The target is a type II toxin-antitoxin system PemK/MazF family toxin from Bacillota.

Target sequence: MEKKIMRGDIFYADLGTAIGSEQGGVRPVLIIQNNVGNKYSPTVIIAAITGSKKAEIPTHIMFSKHSSLRSKSTVLLEQIRTIDKSRLMGYIGNTSVRTQKKIDQALAVSIGIQKRKRR

Starting nanobody, numbered sequentially along the chain: EVQLLESGGGEVQPGGSLRLSCAASGFTISSYQMSWYRQAPGKQREWVSTITRSGRTGYAESVKGRFTISRDNAKNTLYLQMSSLRAEDTAVYYCAKIELGKERRDRWRLSWGQGTLVTVKP

Predicted starting complex, target first:
């Protein structure tokens, strides 16, 4: 039938050729664009997801027991980009409210809009 | 009229192989992103694999390395070659046409076939 593209959804996507440390190729991505944009834009804003072990830093959110992914996976909120919706290959699932809160915090850190975080 | 007809399902032992086919009519298969989904009893339908218009492929982690999606544009047919089958692969497999709309509505639409049953038995 229909799958509406919503913030917090996980899709497999073709990110194309990467340069250097960019995340590229066919991989899962997290939709981080607001839902007005998801409804009306030909593009979406995404964060790359990797199965590789990554350092524990504020912009990395692990999905170790998320039902949408089979193995441990990390969302890289510093690896954000805009892609055309035609790059989306398959809907994998969505994220929990708890995970979305962590994503919000990580995004704020990544783009520098938080003044100070607790210690 | 758009139609998708899956075939090739059946019973197979663990470790066995099957090739699923999806005959498409009413549209040109190479003009769309095409996918396989599956639904096990009592579970939600889940994505298995996609082939893009340009021929790039993607696979769910649970099937990567065991399943291969392909198409034959001359026969207007999508395929799923399944190998090293496991009990958890038991499901109805659906061929899906994926299209993006041009209007101000949600853009990701899937049209399904009737499905073909794959049963992996001991």
């Amino acid at each position: 039938m229909e799958k509406k593209i919503m913030r917090g959804d996980i899709f497999y996507a073709d990110l194309g050729t990467a340069i250097g440390s960019e995340q590229g190729g066919v991989r899962p991505v997290l939709i981080i664009q607001n839902n007005v944009g998801n409804k009306y834009s030909p593009t979406v804003i995404i964060a790359a997801i990797t199965g590789s072990k990554k350092a524990e830093i504020p912009t990395h959110i692990m999905f170790s027991k998320h039902s949408s992914l089979r193995s441990k996976s990390t969302v890289l909120l510093e690896q954000i980009r805009t892609i055309d919706k035609s790059r989306l290959m398959g809907y994998i699932g969505n994220t929990s409210v708890r995970t979305q809160k962590k994503i919000d915090q990580a995004l704020a850190v990544s783009i520098g809009i938080q003044k100070r975080k607790r210690r | 009229e758009v139609q998708l007809l899956e075939s090739g399902g059946g019973e197979v032992q663990p470790g066995g192989s099957l090739r699923l086919s999806c005959a498409a009519s009413g549209f040109t298969i190479s003009s769309y992103q095409m996918s396989w989904y599956r639904q096990a009893p009592g579970k939600q339908r889940e994505w298995v694999s996609t082939i893009t218009r340009s021929g790039r492929t993607g696979y769910a982690e649970s099937v990567k390395g065991r399943f291969t999606i392909s198409r034959d544009n001359a026969k207007n047919t999508l395929y799923l070659q399944m190998s090293s089958l496991r009990a958890e692969d038991t499901a109805v497999y659906y061929c899906a046409k994926i299209e993006l709309g041009k209007e101000r509505r949600d853009r990701w639409r899937l049209s399904w076939g009737q499905g073909t049953l794959v049963t992996v038995k001991p």

All structures and effects on binding here are computed predictions, not measurements.

## Mutant 1: Q33W

Q33, in CDR1, hydrogen-bonds to the backbone of target L88. With Q33W, predicted affinity is far lower than for the starting design, which remains the parent. No reliable pose emerges; perhaps the indole cannot fit where the slimmer amide does.

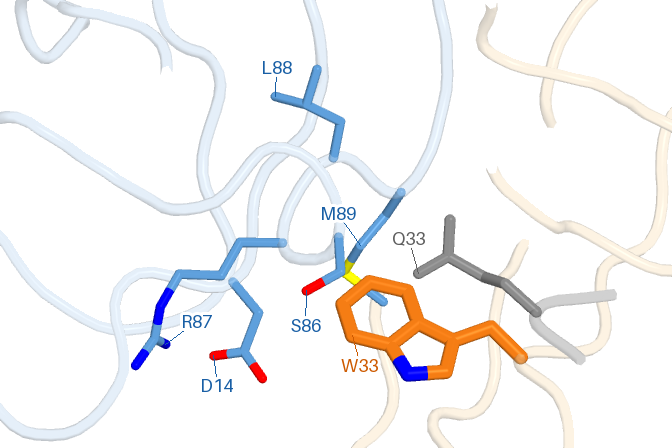
Q33W near target L88 and M89, with the old side chain gray, the new one orange and target residues blue. Only one of the repeated predictions is pictured each time, with dashes for its possible hydrogen bonds; only those that persist from model to model count as bonds in the text.

## Mutant 2: R56L and R105D

R56, in CDR2, forms a salt bridge with target D14, while R105, in CDR3, grazes target K39. The double mutant is predicted to grip less firmly than the parent. L56 rests against target D14 and V26 without the charge pairing, and D105 still only grazes K39. Either mutation could be responsible.

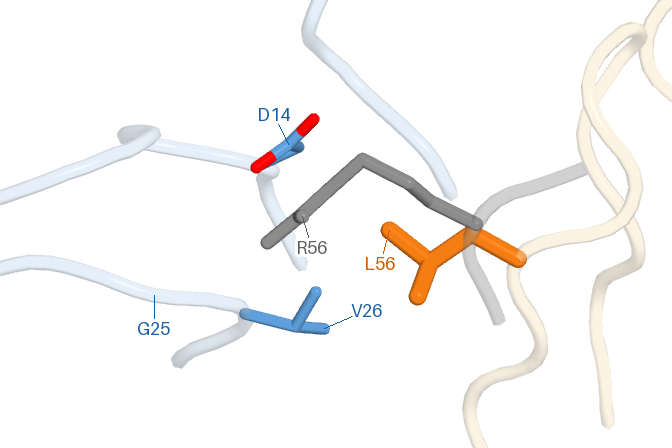
R56L beside target D14 and V26.

## Mutant 3: Q33A and R107Y

Q33 holds the backbone of target L88; R107, in CDR3, has no steady partner. The modelled interaction loses strength against the parent. Y107 reaches target E2 and K4, but A33 makes no lasting contact. The lost hydrogen bond may outweigh the gain, which would also fit Q33W.

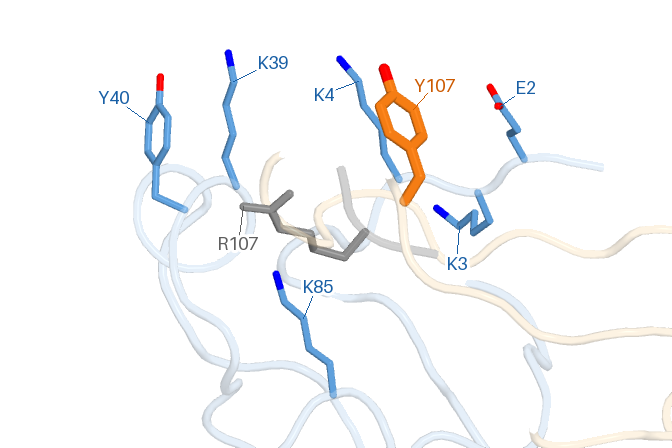
R107Y near target E2, K3 and K4.

## Mutant 4: R104F and W108V

In CDR3, R104 brushes target K39, while W108 pairs backbones with target K3 and nestles among K3, I5, F11, L88, M89 and G90. Predicted affinity falls sharply. F104 finds no stable partner, and V108 keeps only the backbone bond and I5. Binder T50 also loses its hydrogen bond to target M89. Valine may underfill this hydrophobic patch, though its effect is not isolated.

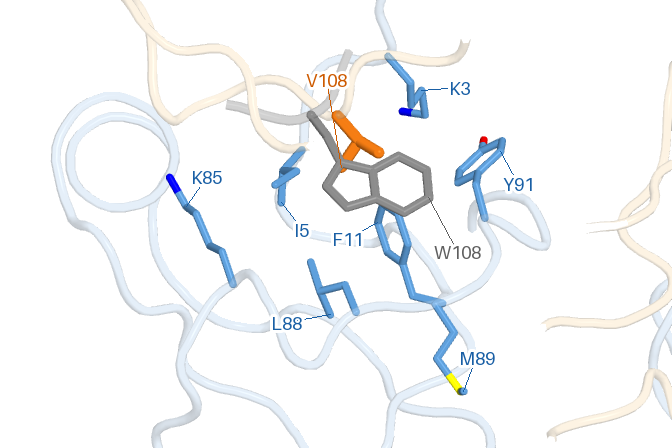
W108V among target K3, I5, F11 and L88.

## Mutant 5: R107W and W108L

R107 is unengaged, and W108 covers the hydrophobic patch. Expected affinity is lower than the parent's. W107 lies along target E2, K3 and K4; L108 retains I5 and F11 but gives up L88 through G90. Binder W47 and T50 also lose contacts with that stretch, and the gains apparently do not compensate.

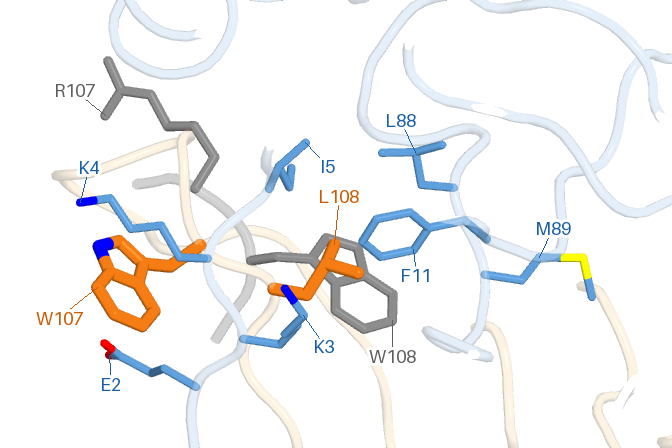
R107W and W108L beside target E2 through I5 and F11.

## Mutant 6: T57S and R109I

T57, in CDR2, skims target V26 and M89; R109, in CDR3, forms a salt bridge with target E2. This binder is predicted to grip about as firmly as the parent, which is kept. Both new side chains make only glancing contact, while binder R105 picks up target Y40 and S41. The bridge seems dispensable, or its loss is offset.

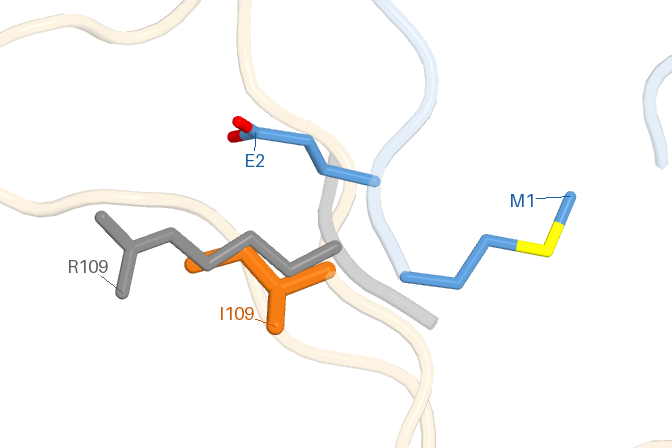
R109I near target M1 and E2.

## Mutant 7: R56N and W108Y

R56 pairs with target D14, and W108 occupies the patch around target F11. The computed interaction weakens. N56 trades the salt bridge for a hydrogen bond. Y108 bonds to the backbone of target M89 but leaves I5, L88 and G90. Reduced nonpolar contact is a plausible cost, though either mutation could contribute.

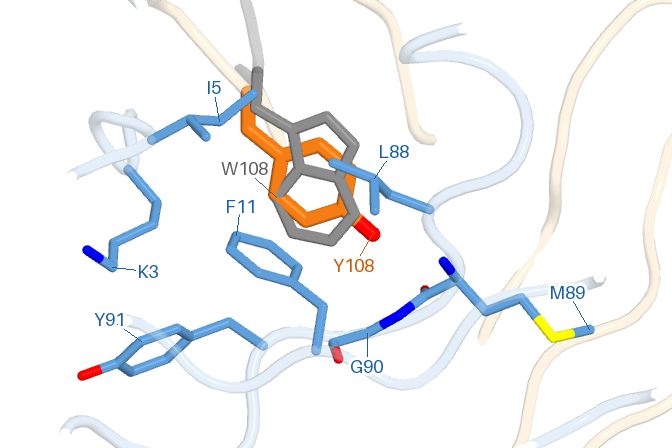
W108Y among target K3, F11 and M89.

## Mutant 8: R105L and L110F

R105 only grazes target K39, and L110, also in CDR3, pairs backbones with target M1. Predicted affinity increases, and this mutant becomes the parent.

L105 settles against target Y40, S41 and P42, with its backbone hydrogen-bonded to K39 and K85. F110 keeps its backbone bond and lies across target M1, E2 and K3. Leucine probably suits a lysine-flanked surface better than a positive arginine, and the phenyl ring offers more area for packing. The two contributions cannot be separated here.

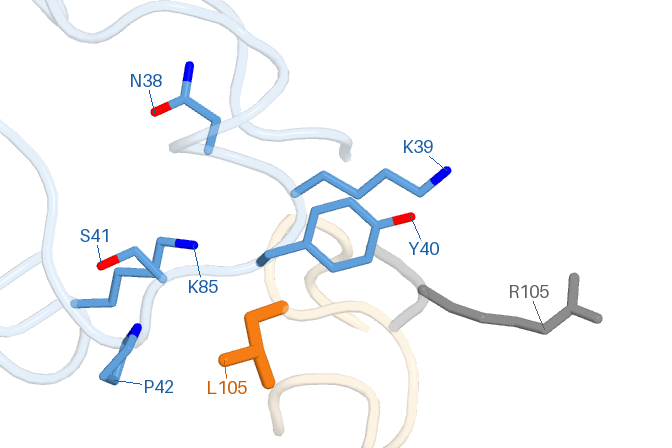
R105L near target K39, Y40, S41 and P42, with the old binder superimposed on the new pose.

## Mutant 9: R56V

In the new parent, R56 still forms its salt bridge with target D14. With valine, predicted affinity is higher, and the mutation is carried forward. V56 simply rests against D14. Binder W108 gains target I5 but loses G90, and hydrogen bonds from binder W47 and T50 to target M89 disappear. These contacts do not readily explain the gain, but the salt bridge appears unnecessary.

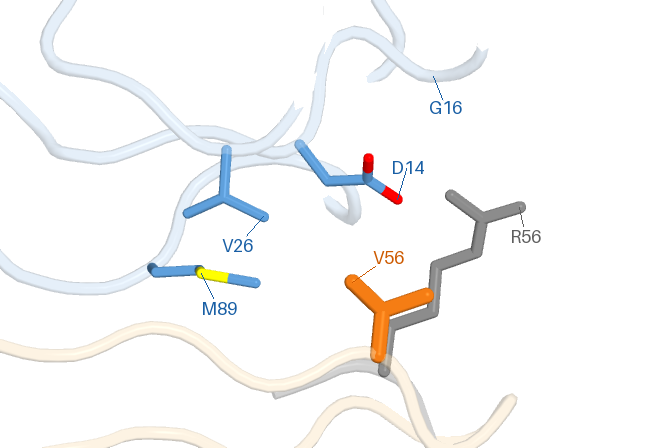
R56V beside target D14 and V26.

## Mutant 10: W108F

W108 now touches target I5, F11, L88 and M89. Phenylalanine gives much the same predicted grip, so the parent stays. F108 keeps the backbone bond to target K3 and loses only M89, suggesting that a smaller ring suffices here.

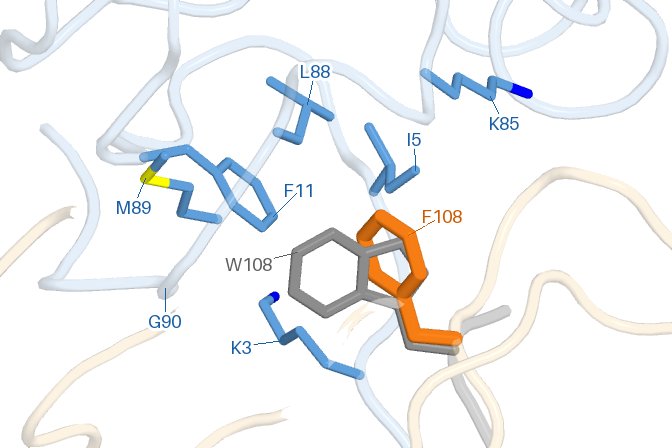
W108F among target I5, F11, L88 and M89.

## Mutant 11: T50E

T50, in CDR2, sits against target M89. The modelled interaction loses a great deal of strength. E50 keeps that contact and gains a salt bridge to target K3, but binder W47, W108 and W112 lose target I92, M89 and M1, respectively. Burying a carboxylate beside methionine may cost more than the bridge repays.

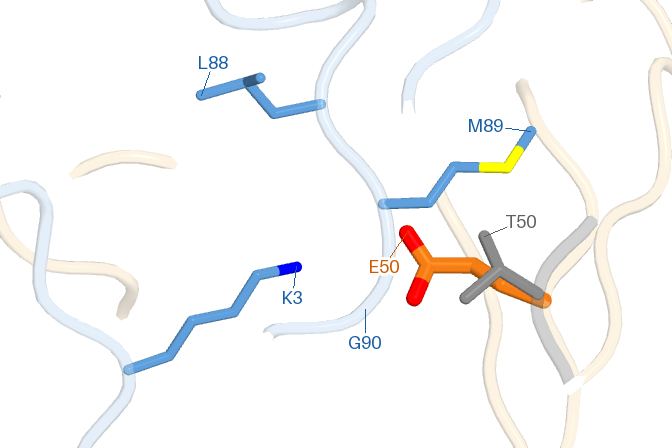
T50E near target K3 and M89.

## Mutant 12: W108F and F110L

W108 fills the hydrophobic patch, while F110 leans on target E2 and K3. Predicted affinity decreases. F108 stays in the patch, but L110 makes only a backbone bond to target M1, and binder L105 loses target K39 and S41. Since W108F alone is about neutral, losing the ring at 110 is the likelier cause.

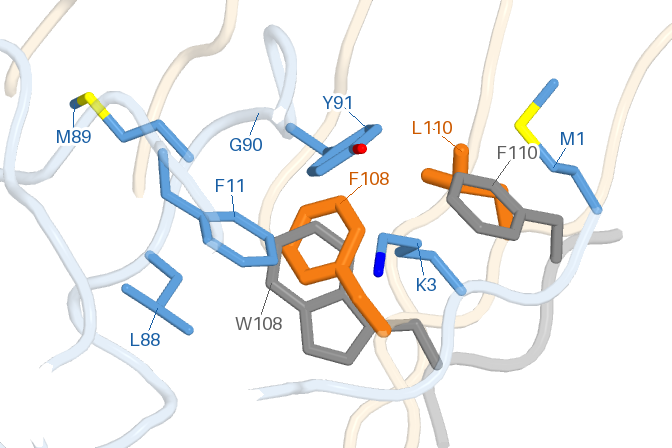
W108F and F110L near target M1, K3 and F11.

## Mutant 13: D106G and R107S

In CDR3, D106 contacts target K4 and K39 and pairs backbones with I5; R107 now touches target E2 and K4. Expected affinity is similar, and the parent is retained. G106 makes backbone bonds to target I5 and K39, while S107 keeps E2. The main chain may do most of the work here.

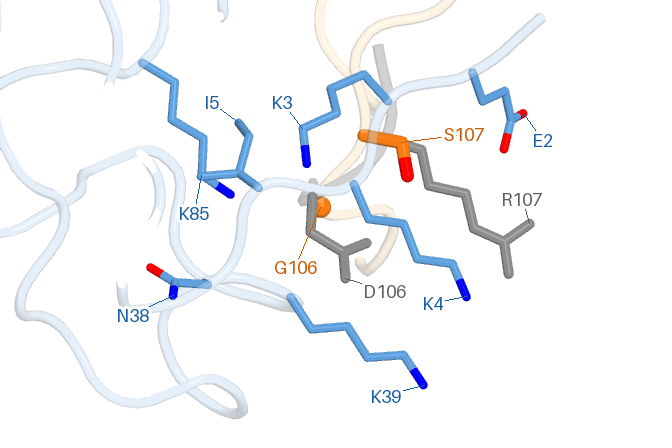
D106G and R107S near target E2, K4, I5 and K39.

## Mutant 14: R107L and W108I

R107 lies against target E2 and K4, and W108 against I5, F11, L88 and M89. The pair yields a binder predicted to grip more firmly, which becomes the parent.

L107 touches target K4. I108 keeps the backbone bond and contacts target K3, I5 and F11, while binder R109 regains its salt bridge to E2. Removing a positive charge beside K4 may help, and branched isoleucine may suit the extended backbone. Valine and leucine at 108 appear in poorer mutants, but with other partners and an earlier parent, so isoleucine cannot take sole credit.

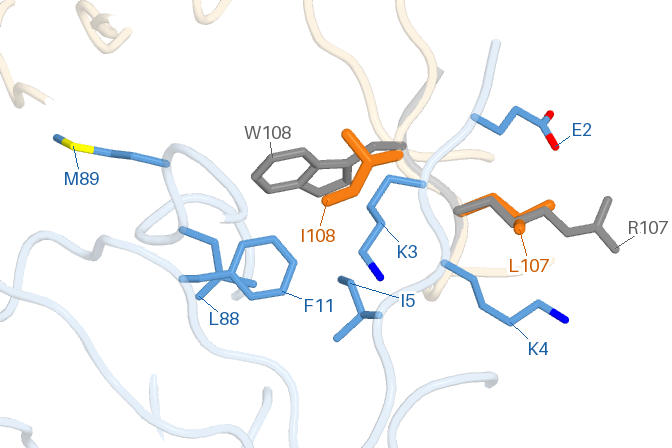
R107L and W108I beside target K3, K4, I5 and F11.

## Mutant 15: L107I

L107 rests on target K4. The computed interaction roughly keeps its strength, and leucine stays. I107 touches target E2 as well as K4, so the exact branching seems to matter little.

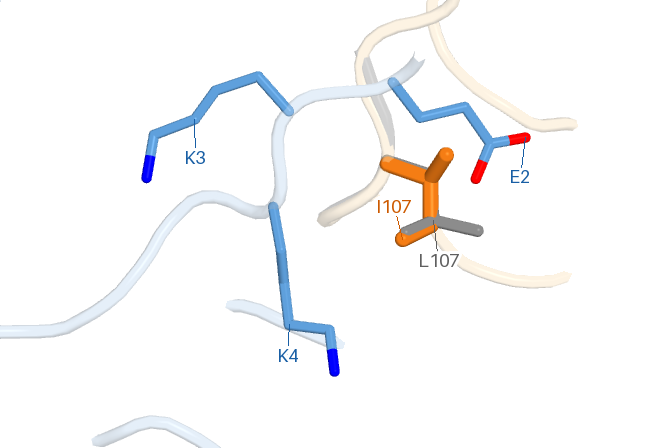
L107I beside target E2, K3 and K4.

## Mutant 16: T57E

T57 makes only marginal contact with target V26 and M89. Predicted affinity about matches that of the parent, which is kept. E57 is equally peripheral, probably explaining why the charge is tolerated.

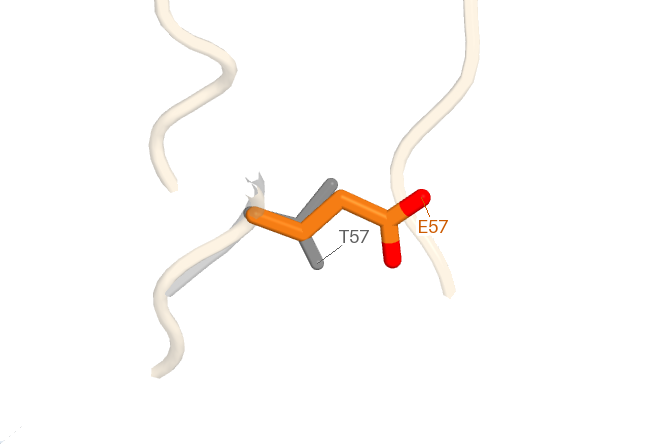
T57E, with no target residue near enough to draw.

## Mutant 17: T57E and G58R

T57 and G58, in CDR2, both skim target V26 and M89. Predicted affinity is far lower, and the binder cannot be placed with confidence. Because T57E alone is tolerated, suspicion falls on G58R, alone or in combination. Arginine may crowd the interface or disturb a backbone shape that glycine allows.

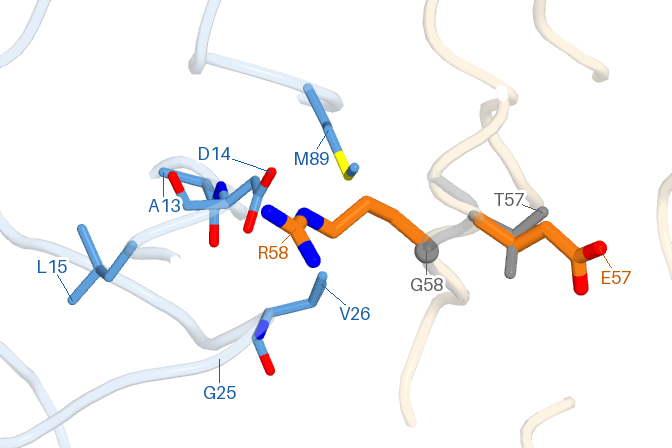
T57E and G58R superimposed on the parent's pose, near target D14, V26 and M89.

## Mutant 18: T50V

T50 contacts target M89, and valine replaces its hydroxyl with a methyl. This binder is predicted to grip far less firmly, with no dependable pose to inspect. Together with T50E, this suggests a need for a small, neutral, polar side chain, although the parent's contacts do not reveal why the hydroxyl should matter so much.

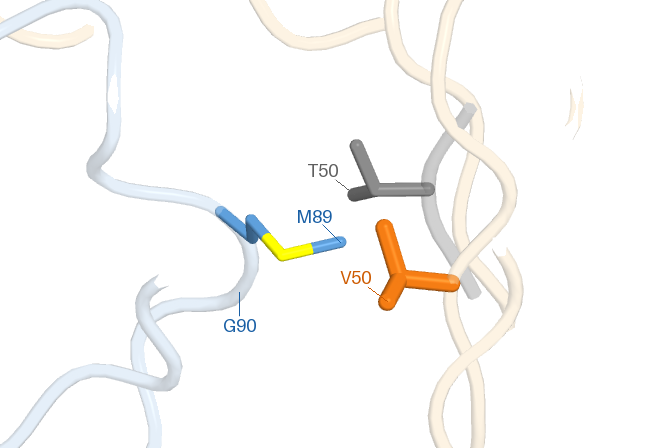
T50V beside target M89 and G90.

## The final design

The best design is mutant 14, carrying R56V, R105L, R107L, W108I and L110F. It has a confidently modelled interface and is predicted to bind far better than the starting nanobody.

Final sequence: EVQLLESGGGEVQPGGSLRLSCAASGFTISSYQMSWYRQAPGKQREWVSTITRSGVTGYAESVKGRFTISRDNAKNTLYLQMSSLRAEDTAVYYCAKIELGKERLDLIRFSWGQGTLVTVKP

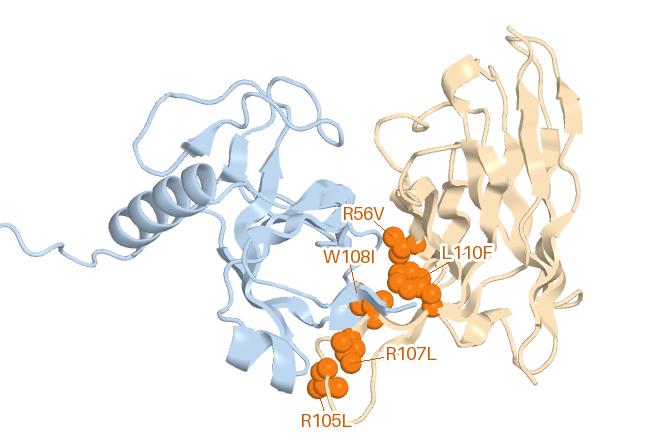
The final complex, with the target pale blue, the binder pale orange and the side chains that differ from the start as orange spheres.

## What this target wants

The predictions favor a CDR3 that hydrogen-bonds along the target's backbone at M1, K3, I5, N38 and K39, supported by nonpolar side chains. Binder L105 covers target Y40 through P42, and binder F110 lies over target E2 and K3. Position 108 needs a substantial hydrophobic residue against target I5 and F11: tryptophan or phenylalanine serves, and isoleucine paired with L107 does best.

Against target L88 through I92, the best models retain binder Q33 for its hydrogen bond, framework W47 for packing, and small T50 and G58. Valine is preferred to arginine at binder position 56, whereas 57, 106, 107 and 109 appear more forgiving.

The predictions argue against bulk at binder positions 33 and 58, losing the threonine at 50, and removing the ring at 110. Salt bridges are a poor guide here: losing one to target D14 accompanies a predicted gain, while adding one to target K3 accompanies a large predicted loss.